User: A lone tryptophan sits on a strand at the binding site of this target, a PqqD family protein from Clostridium. I have a 92-residue minibinder for it.

Target: MNLCVNESIIWYQNDDEIIITGIDDEKLFKLNPISSEIFTLIIADDNYDTIIDKLCLKYGKNNKDIIINDVNEFIDDMKLLKVFKE

Starting binder: NLSFSEEIRRRGGKYFEEFLNFRKLKEEKREFIRKVLRALKEAHKRYGRNATLPEEELDRYEREAREKLKEDPEILENFLEFLEILRKINRQ

In silico complex, binder last:
């Protein structure tokens, strides 16, 4: 998966959550634990199929469709917020 | 362990929250927040990923935040939580 984080983006890990800033000088975002796990997998250069497989292993293969939808929606949201490059 | 969908439903279906957004605040308060976030951006440029601010600077920003954001308690609480995260990183 060829996703890149925008160069201006700064993030900090706090326990199981991530705080993101650097989009502009007026906003901070907090990722919930699931989103933080997805973000961490993406920035580790895991490909999309590997990310889905890891989440299925942890959360159950019977949740695969939900996991795919949530990962895709998260990616779209991060692109819209300019955290990820288009 | 909670299931993936149970975690999402518990948080209202959002993967993230806008933890701090000052767009509707008075300009003086917005200027303060911009000052802090710009200082952090500059530290990131110089020292790389996970760069923070010196404790003395965090102390000054906390005092200033408690004065300038006192009328906005939810924003103040979130901002103080953010500063505490930076302090934790400093102590690592």
């Amino acid at each position: 998966m060829n996703l890149c984080v925008n160069e201006s983006i700064i993030w900090y890990q706090n326990d199981d959550e991530i705080i993101i800033t650097g989009i502009d000088d007026e906003k901070l975002f907090k990722l919930n634990p699931i989103s933080s796990e997805i973000f961490t997998l993406i920035i580790a250069d895991d490909n999309y199929d590997t990310i889905i497989d890891k989440l299925c292993l942890k959360y159950g293969k019977n949740n695969k469709d939900i996991i795919i939808n949530d990962v895709n929606e998260f990616i779209d949201d991060m692109k819209l917020l300019k955290v990820f490059k288009e | 362990n909670l299931s993936f969908s149970e975690e999402i439903r518990r948080r209202g279906g959002k993967y993230f929250e806008e933890f701090l957004n000052f767009r509707k605040l008075k300009e003086e308060k917005r200027e303060f927040i911009r000052k802090v976030l710009r200082a952090l951006k500059e530290a990131h440029k110089r020292y790389g990923r996970n760069a923070t601010l010196p404790e003395e600077e965090l102390d000054r920003y906390e005092r200033e935040a408690r004065e300038k954001l006192k009328e906005d308690p939810e924003i103040l609480e979130n901002f103080l939580e953010f500063l505490e995260i930076l302090r934790k990183i400093n102590r690592q």

How do they meet?

Expert: The structures and outcomes here are all computed predictions, with no experiment behind them. The binder's strand pairs with the target's Leu28 to Lys30. Its first helix lies against the target's helices, while its second and fourth reach the strands bearing Trp11 and Tyr12. Each design is compared with the working design, the best so far, initially your starting binder.

User: What happens with valine in place of the binder's Tyr15, tyrosine in place of Phe19 and tyrosine in place of Leu40?

Expert: This is a far poorer predicted binder. In the loop before the strand, Tyr15 hydrogen-bonds to the target's Asp70 and Glu73, which short, nonpolar valine cannot do. Strand residue 19 loses the target's Ile19, while Tyr40, in the second helix, leans on its Ile10. The mutations' separate effects are unknown.

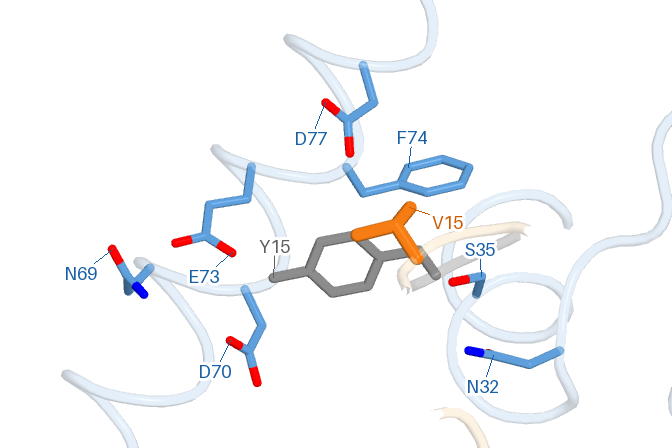
Valine (orange) in place of Tyr15 (gray), with target residues including Asp70, Glu73 and Phe74 in blue. In every panel, a dashed line is a polar contact in that particular model; some don't hold up in repeat predictions, and the text doesn't count them.

User: And phenylalanine in place of Glu17, glutamate in place of Leu37 and valine in place of Leu40?

Expert: Predicted affinity is about unchanged, so the working design stays. Strand residue 17 keeps its backbone hydrogen bond to the target's Lys30 but gives up their salt bridge. In the second helix, Glu37 only grazes the target's Asp25, while Val40 settles against its Tyr12. Gains and losses may cancel.

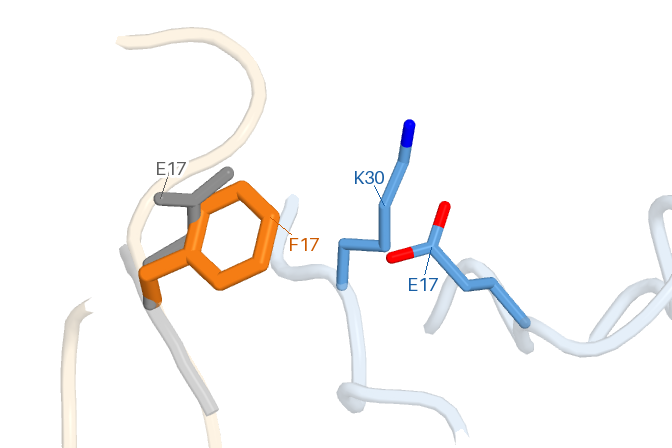
Phenylalanine in place of the binder's Glu17, beside the target's Glu17 and Lys30.

User: What about isoleucine in place of Glu17 and lysine in place of Arg30?

Expert: Predicted affinity increases, and this becomes the working design. Ile17 keeps the backbone bond to the target's Lys30, loses the salt bridge and touches its Asn32. Branched isoleucine suits strands, which may help. The binder's new Lys30, in the second helix, preserves arginine's salt bridge to the target's Glu26. The first helix also changes contacts, so the credit is uncertain.

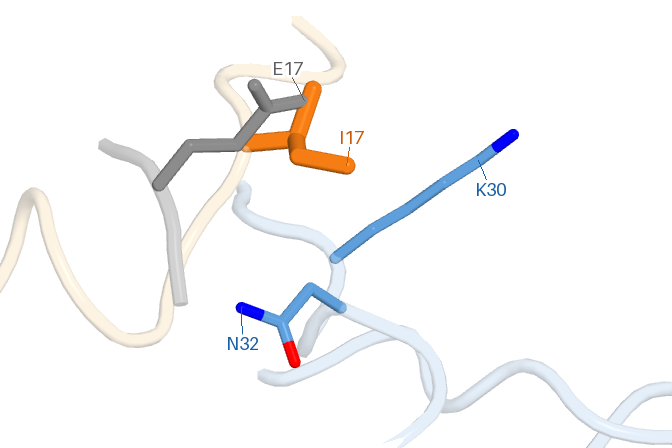
Isoleucine in place of Glu17, near the target's Lys30 and Asn32.

User: Next, methionine in place of Arg34 and asparagine in place of Lys88?

Expert: The design is inferior by the score. Arg34, in the second helix, forms a salt bridge with the target's Glu26, whereas uncharged methionine merely brushes its Asp25. Residue 88, in the fourth helix, hardly meets the target's Asn14 either way, making the lost charge pair the likelier cause.

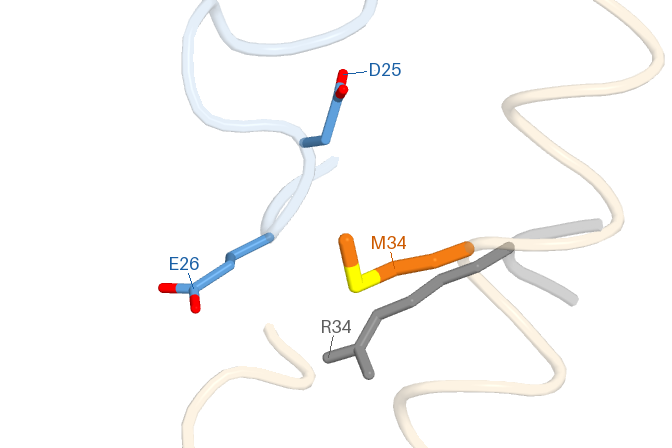
Methionine in place of Arg34, by the target's Asp25 and Glu26.

User: How about arginine in place of Leu20, phenylalanine in place of Leu37 and aspartate in place of Arg49?

Expert: Predicted affinity decreases sharply, and the binder cannot be placed reliably. In the working design, Leu20 on the strand and Leu37 both rest against the target's Leu28, and loop residue Arg49 lies on its Trp11. Charge or bulk might disrupt that packing, but there are no dependable new contacts to check.

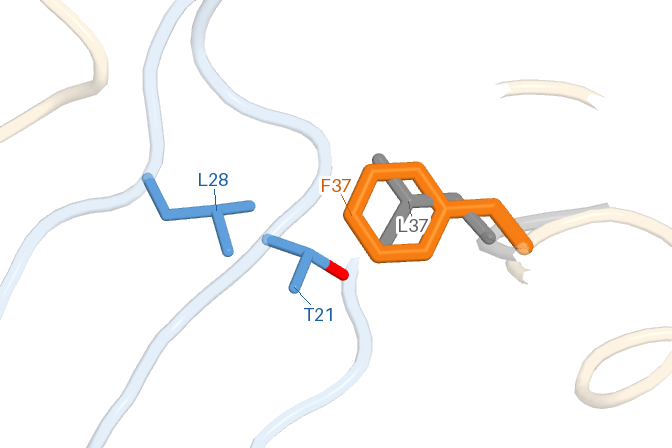
Phenylalanine in place of Leu37, overlaid on the earlier pose near the target's Thr21 and Leu28.

User: Take arginine in place of Tyr15 and glutamate in place of Leu20.

Expert: The result is a much poorer predicted binder. The binder moves, and Arg15 forms salt bridges with the target's Asp70 and Glu73 but loses tyrosine's contacts with its Asp77 and Met78. Glu20 loses both the packing and the backbone bond to the target's Leu28. A charge probably suits that greasy neighbour badly.

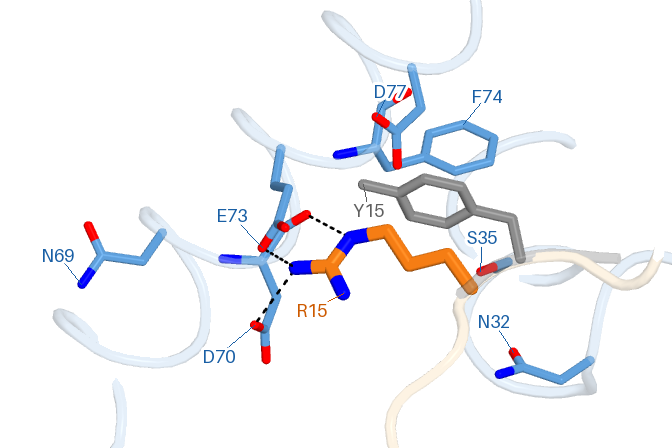
Arginine in place of Tyr15, among the target's Asp70, Glu73, Phe74 and Asp77.

User: What of glutamine in place of Ile17 and tyrosine in place of Leu40?

Expert: By the score, it is far inferior. Gln17 retains the backbone bond to the target's Lys30 but leaves its Asn32. Residue 40 swaps the target's Tyr12 for Ile10 and Thr21 as the binder shifts. Both designs with Tyr40 fare badly, hinting that the ring is too large.

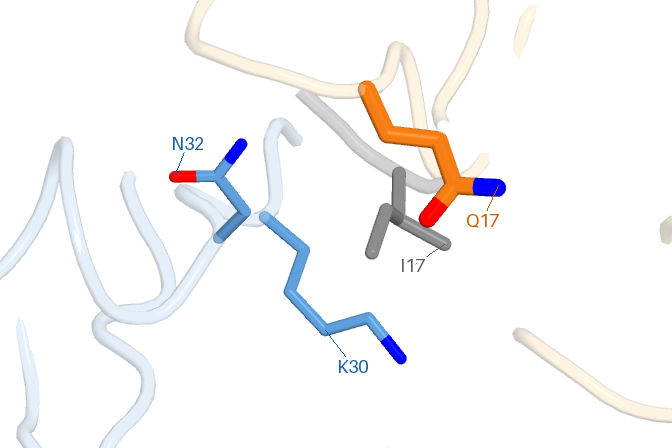
Glutamine in place of Ile17, near the target's Lys30 and Asn32.

User: And tryptophan in place of Asn21 with threonine in place of Lys88?

Expert: Predicted affinity decreases greatly. Asn21, on the strand, sits against the target's Lys27, but tryptophan finds no lasting partner and the binder repositions. Thr88 loses only a faint contact with the target's Asn14, so the bulky ring is the stronger suspect.

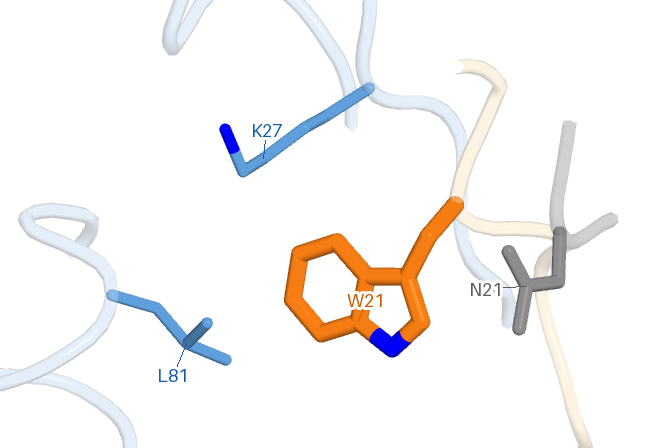
Tryptophan in place of Asn21, with the old binder overlaid on the new pose, and the target's Lys27 and Leu81.

User: What about glutamine in place of Arg34 and alanine in place of Leu37?

Expert: That makes a far poorer predicted binder. Neutral glutamine cannot keep the salt bridge to the target's Glu26. Small Ala37 leaves the target's Leu28 and meets its Ile23 in an altered pose. Since an earlier design tolerates glutamate at 37, the missing arginine may matter more.

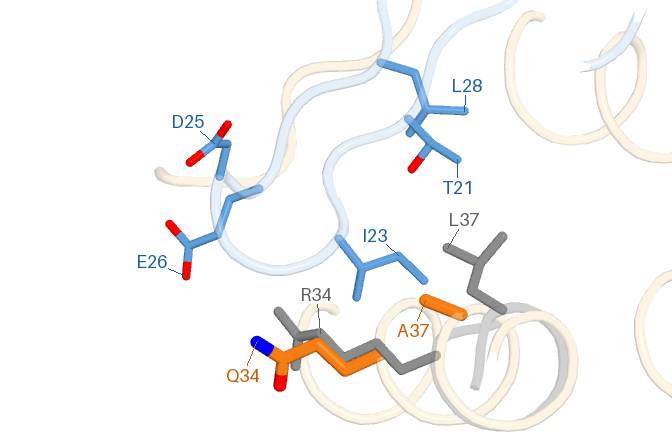
Alanine in place of Leu37 and glutamine in place of Arg34, near the target's Ile23, Glu26 and Leu28.

User: Now tryptophan in place of Phe22, glutamine in place of Lys30 and proline in place of Glu81?

Expert: The design is greatly inferior by the score. Phe22, in the loop after the strand, covers the target's Asp25, Glu26 and Lys27, while tryptophan holds only Glu26. Gln30 drops the salt bridge to that glutamate. Pro81 drops the one to the target's Lys30 and could also distort the fourth helix.

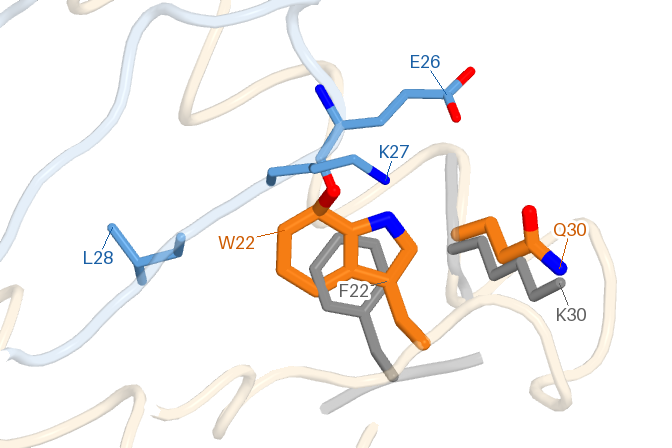
Tryptophan in place of Phe22 and glutamine in place of Lys30, with the old binder overlaid on the new pose, by the target's Glu26 and Lys27.

User: How do methionine in place of Leu20, glutamate in place of Lys30 and alanine in place of Leu40 fare?

Expert: Predicted affinity decreases. Hydrophobic Met20 keeps leucine's packing and backbone bond with the target's Leu28. However, Glu30 loses the target's Glu26, whose charge it now shares, and Ala40 scarcely reaches its Tyr12. Those losses seem the likelier explanation.

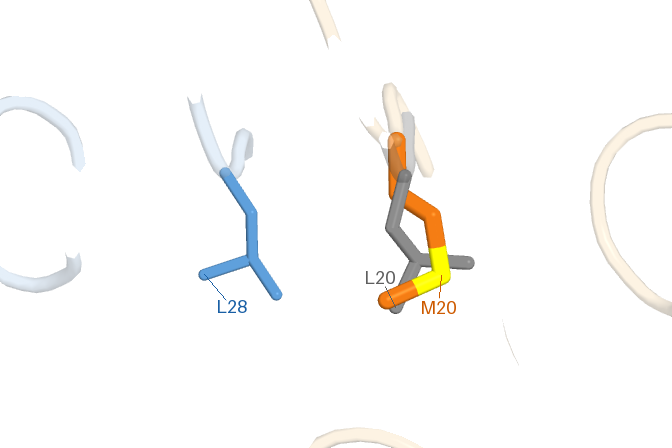
Methionine in place of Leu20, against the target's Leu28.

User: And arginine in place of Phe22 with valine in place of Asn50?

Expert: It is a much poorer predicted binder. Arg22 makes no stable contact despite the nearby acids, surrendering phenylalanine's packing and its backbone bond to the target's Glu26. Loop residue 50 loses only a light touch on the target's Trp11 and Tyr12, which points toward position 22.

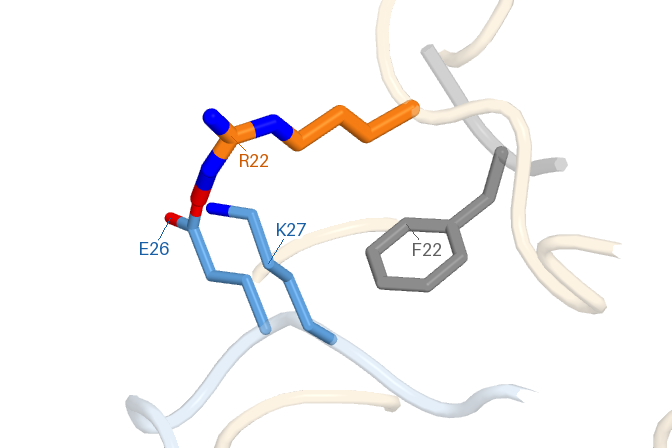
Arginine in place of Phe22, with the old binder overlaid on the new pose, near the target's Glu26 and Lys27.

User: What about leucine in place of Arg11, glutamine in place of Glu18 and aspartate in place of Ala51?

Expert: Predicted affinity decreases steeply. In the first helix, residue 11 trades a salt bridge with the target's Asp77 for contact with its Asn32. On the strand, residue 18 trades one with the target's Lys27 for contact with its Phe29. Loop residue 51 keeps its backbone bond to the target's Tyr12. The lost charges may contribute.

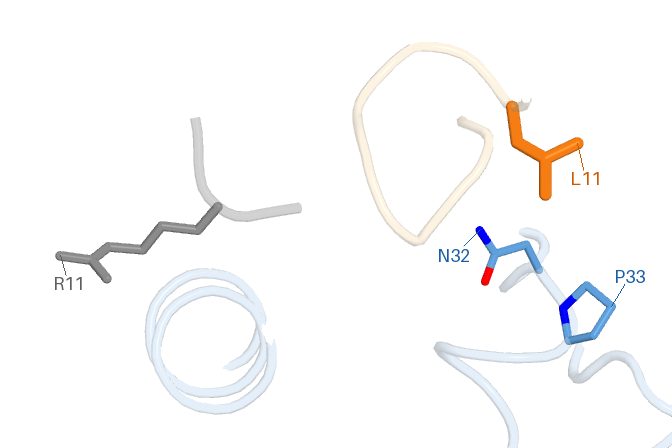
Leucine in place of Arg11, with the old binder overlaid on the new pose, by the target's Asn32 and Pro33.

User: Consider histidine in place of Leu20 and phenylalanine in place of Leu40.

Expert: By the score, this is far inferior. His20 lets go of the target's Leu28, backbone bond included. Phe40 reaches the target's Ile10 and Thr21 as well as Tyr12, but the binder is displaced, so the extra contact may reflect crowding.

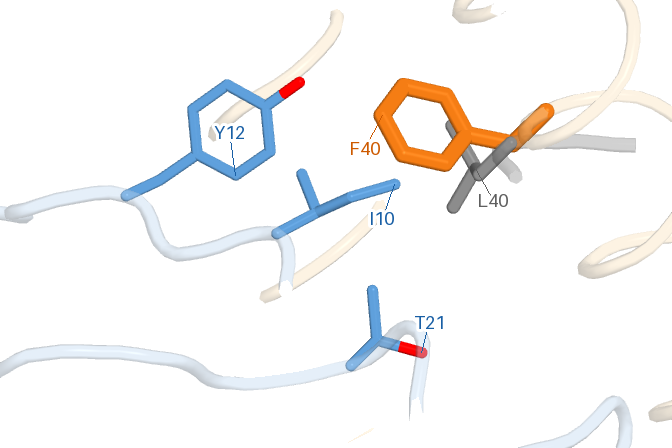
Phenylalanine in place of Leu40, with the old binder overlaid on the new pose, among the target's Ile10, Tyr12 and Thr21.

User: And isoleucine in place of Phe16, serine in place of Arg23 and arginine in place of Lys41?

Expert: This is a better predicted binder and becomes the working design. As the binder resettles, strand residue Ile16 keeps the target's Phe29, Leu31 and Met78 and exchanges its Ile20 and Ile23 for Phe74 and Leu81, a fitting hydrophobic pocket. Loop residue Ser23 adds a backbone bond to the target's Glu26. In the second helix, Arg41 keeps the target's Ile10, bonds to its Ser8 backbone and forms a salt bridge with its Asp25. Any of these could help.

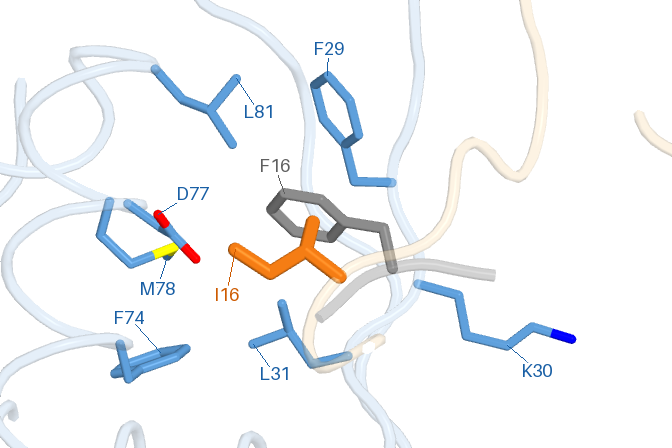
Isoleucine in place of Phe16, among the target's Phe29, Leu31, Phe74, Met78 and Leu81.

User: What happens with aspartate in place of Arg34 and leucine in place of Phe82?

Expert: Predicted affinity decreases markedly. Arg34 bonds to the backbone of the target's Asp25 and pairs with its Glu26, whereas aspartate puts like charges together. In the fourth helix, Phe82 spans the target's Tyr12, Ile19 and Leu28, but smaller leucine only skims Ile19. Both mutations plausibly hurt.

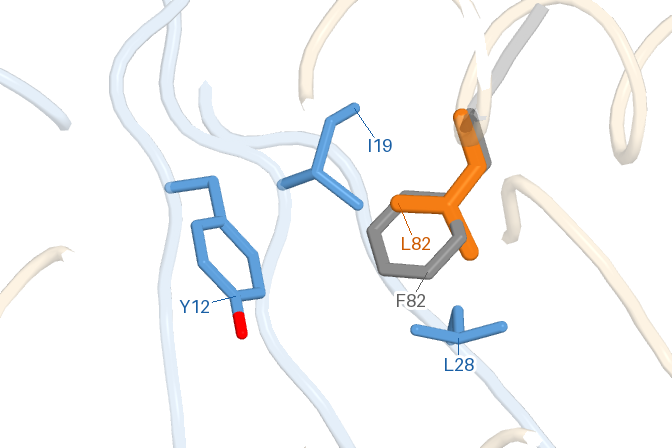
Leucine in place of Phe82, facing the target's Tyr12, Ile19 and Leu28.

User: And phenylalanine in place of Asn21 with tyrosine in place of Leu86?

Expert: It is a far poorer predicted binder, with no trustworthy placement. In the working design, Asn21 touches the target's Lys27 and Leu86, in the fourth helix, touches its Tyr12. Larger rings may not fit, though no new contacts are available to confirm that.

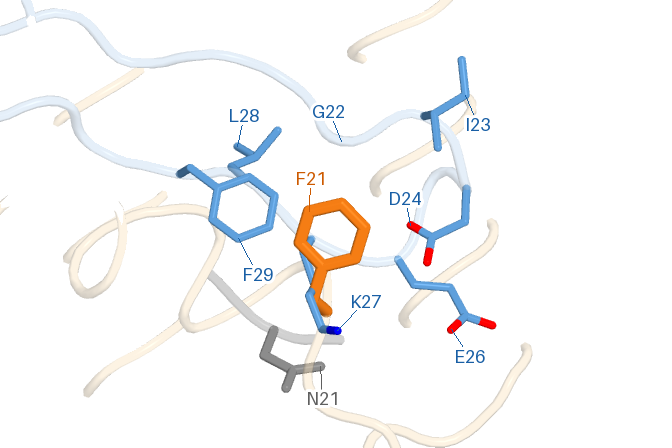
Phenylalanine in place of Asn21, overlaid on the earlier pose near the target's Glu26, Lys27 and Phe29.

User: Which design comes out best, and what does this target want?

Expert: The best has isoleucine in place of both Phe16 and Glu17, serine in place of Arg23, lysine in place of Arg30 and arginine in place of Lys41. It is a far better predicted binder than the start, with a confidently modelled interface.

Final binder: NLSFSEEIRRRGGKYIIEFLNFSKLKEEKKEFIRKVLRALREAHKRYGRNATLPEEELDRYEREAREKLKEDPEILENFLEFLEILRKINRQ

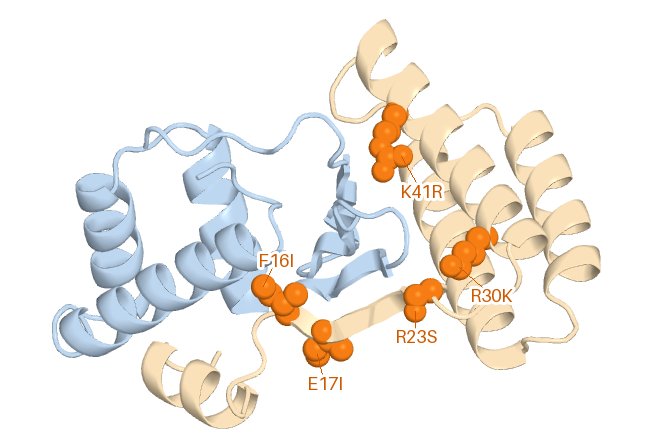
The final complex, with the target pale blue, the binder pale orange and the mutated side chains as orange spheres.

Mutations come in groups, so each preference is an inference. The predictions favor a binder strand paired with the target's Glu26 to Lys30, with isoleucine at 16 and 17, leucine at 20 and phenylalanine at 19 and 22. They favor Tyr15 against the target's helices, and positive side chains at binder positions 30, 34 and 41 facing its acidic Asp25 and Glu26. Around the target's Tyr12, they favor Phe82 and medium-sized hydrophobic residues at binder positions 40 and 86. They disfavor aromatic rings at binder positions 21 and 40, charged or polar residues at 20, and neutral or acidic ones at 30 and 34.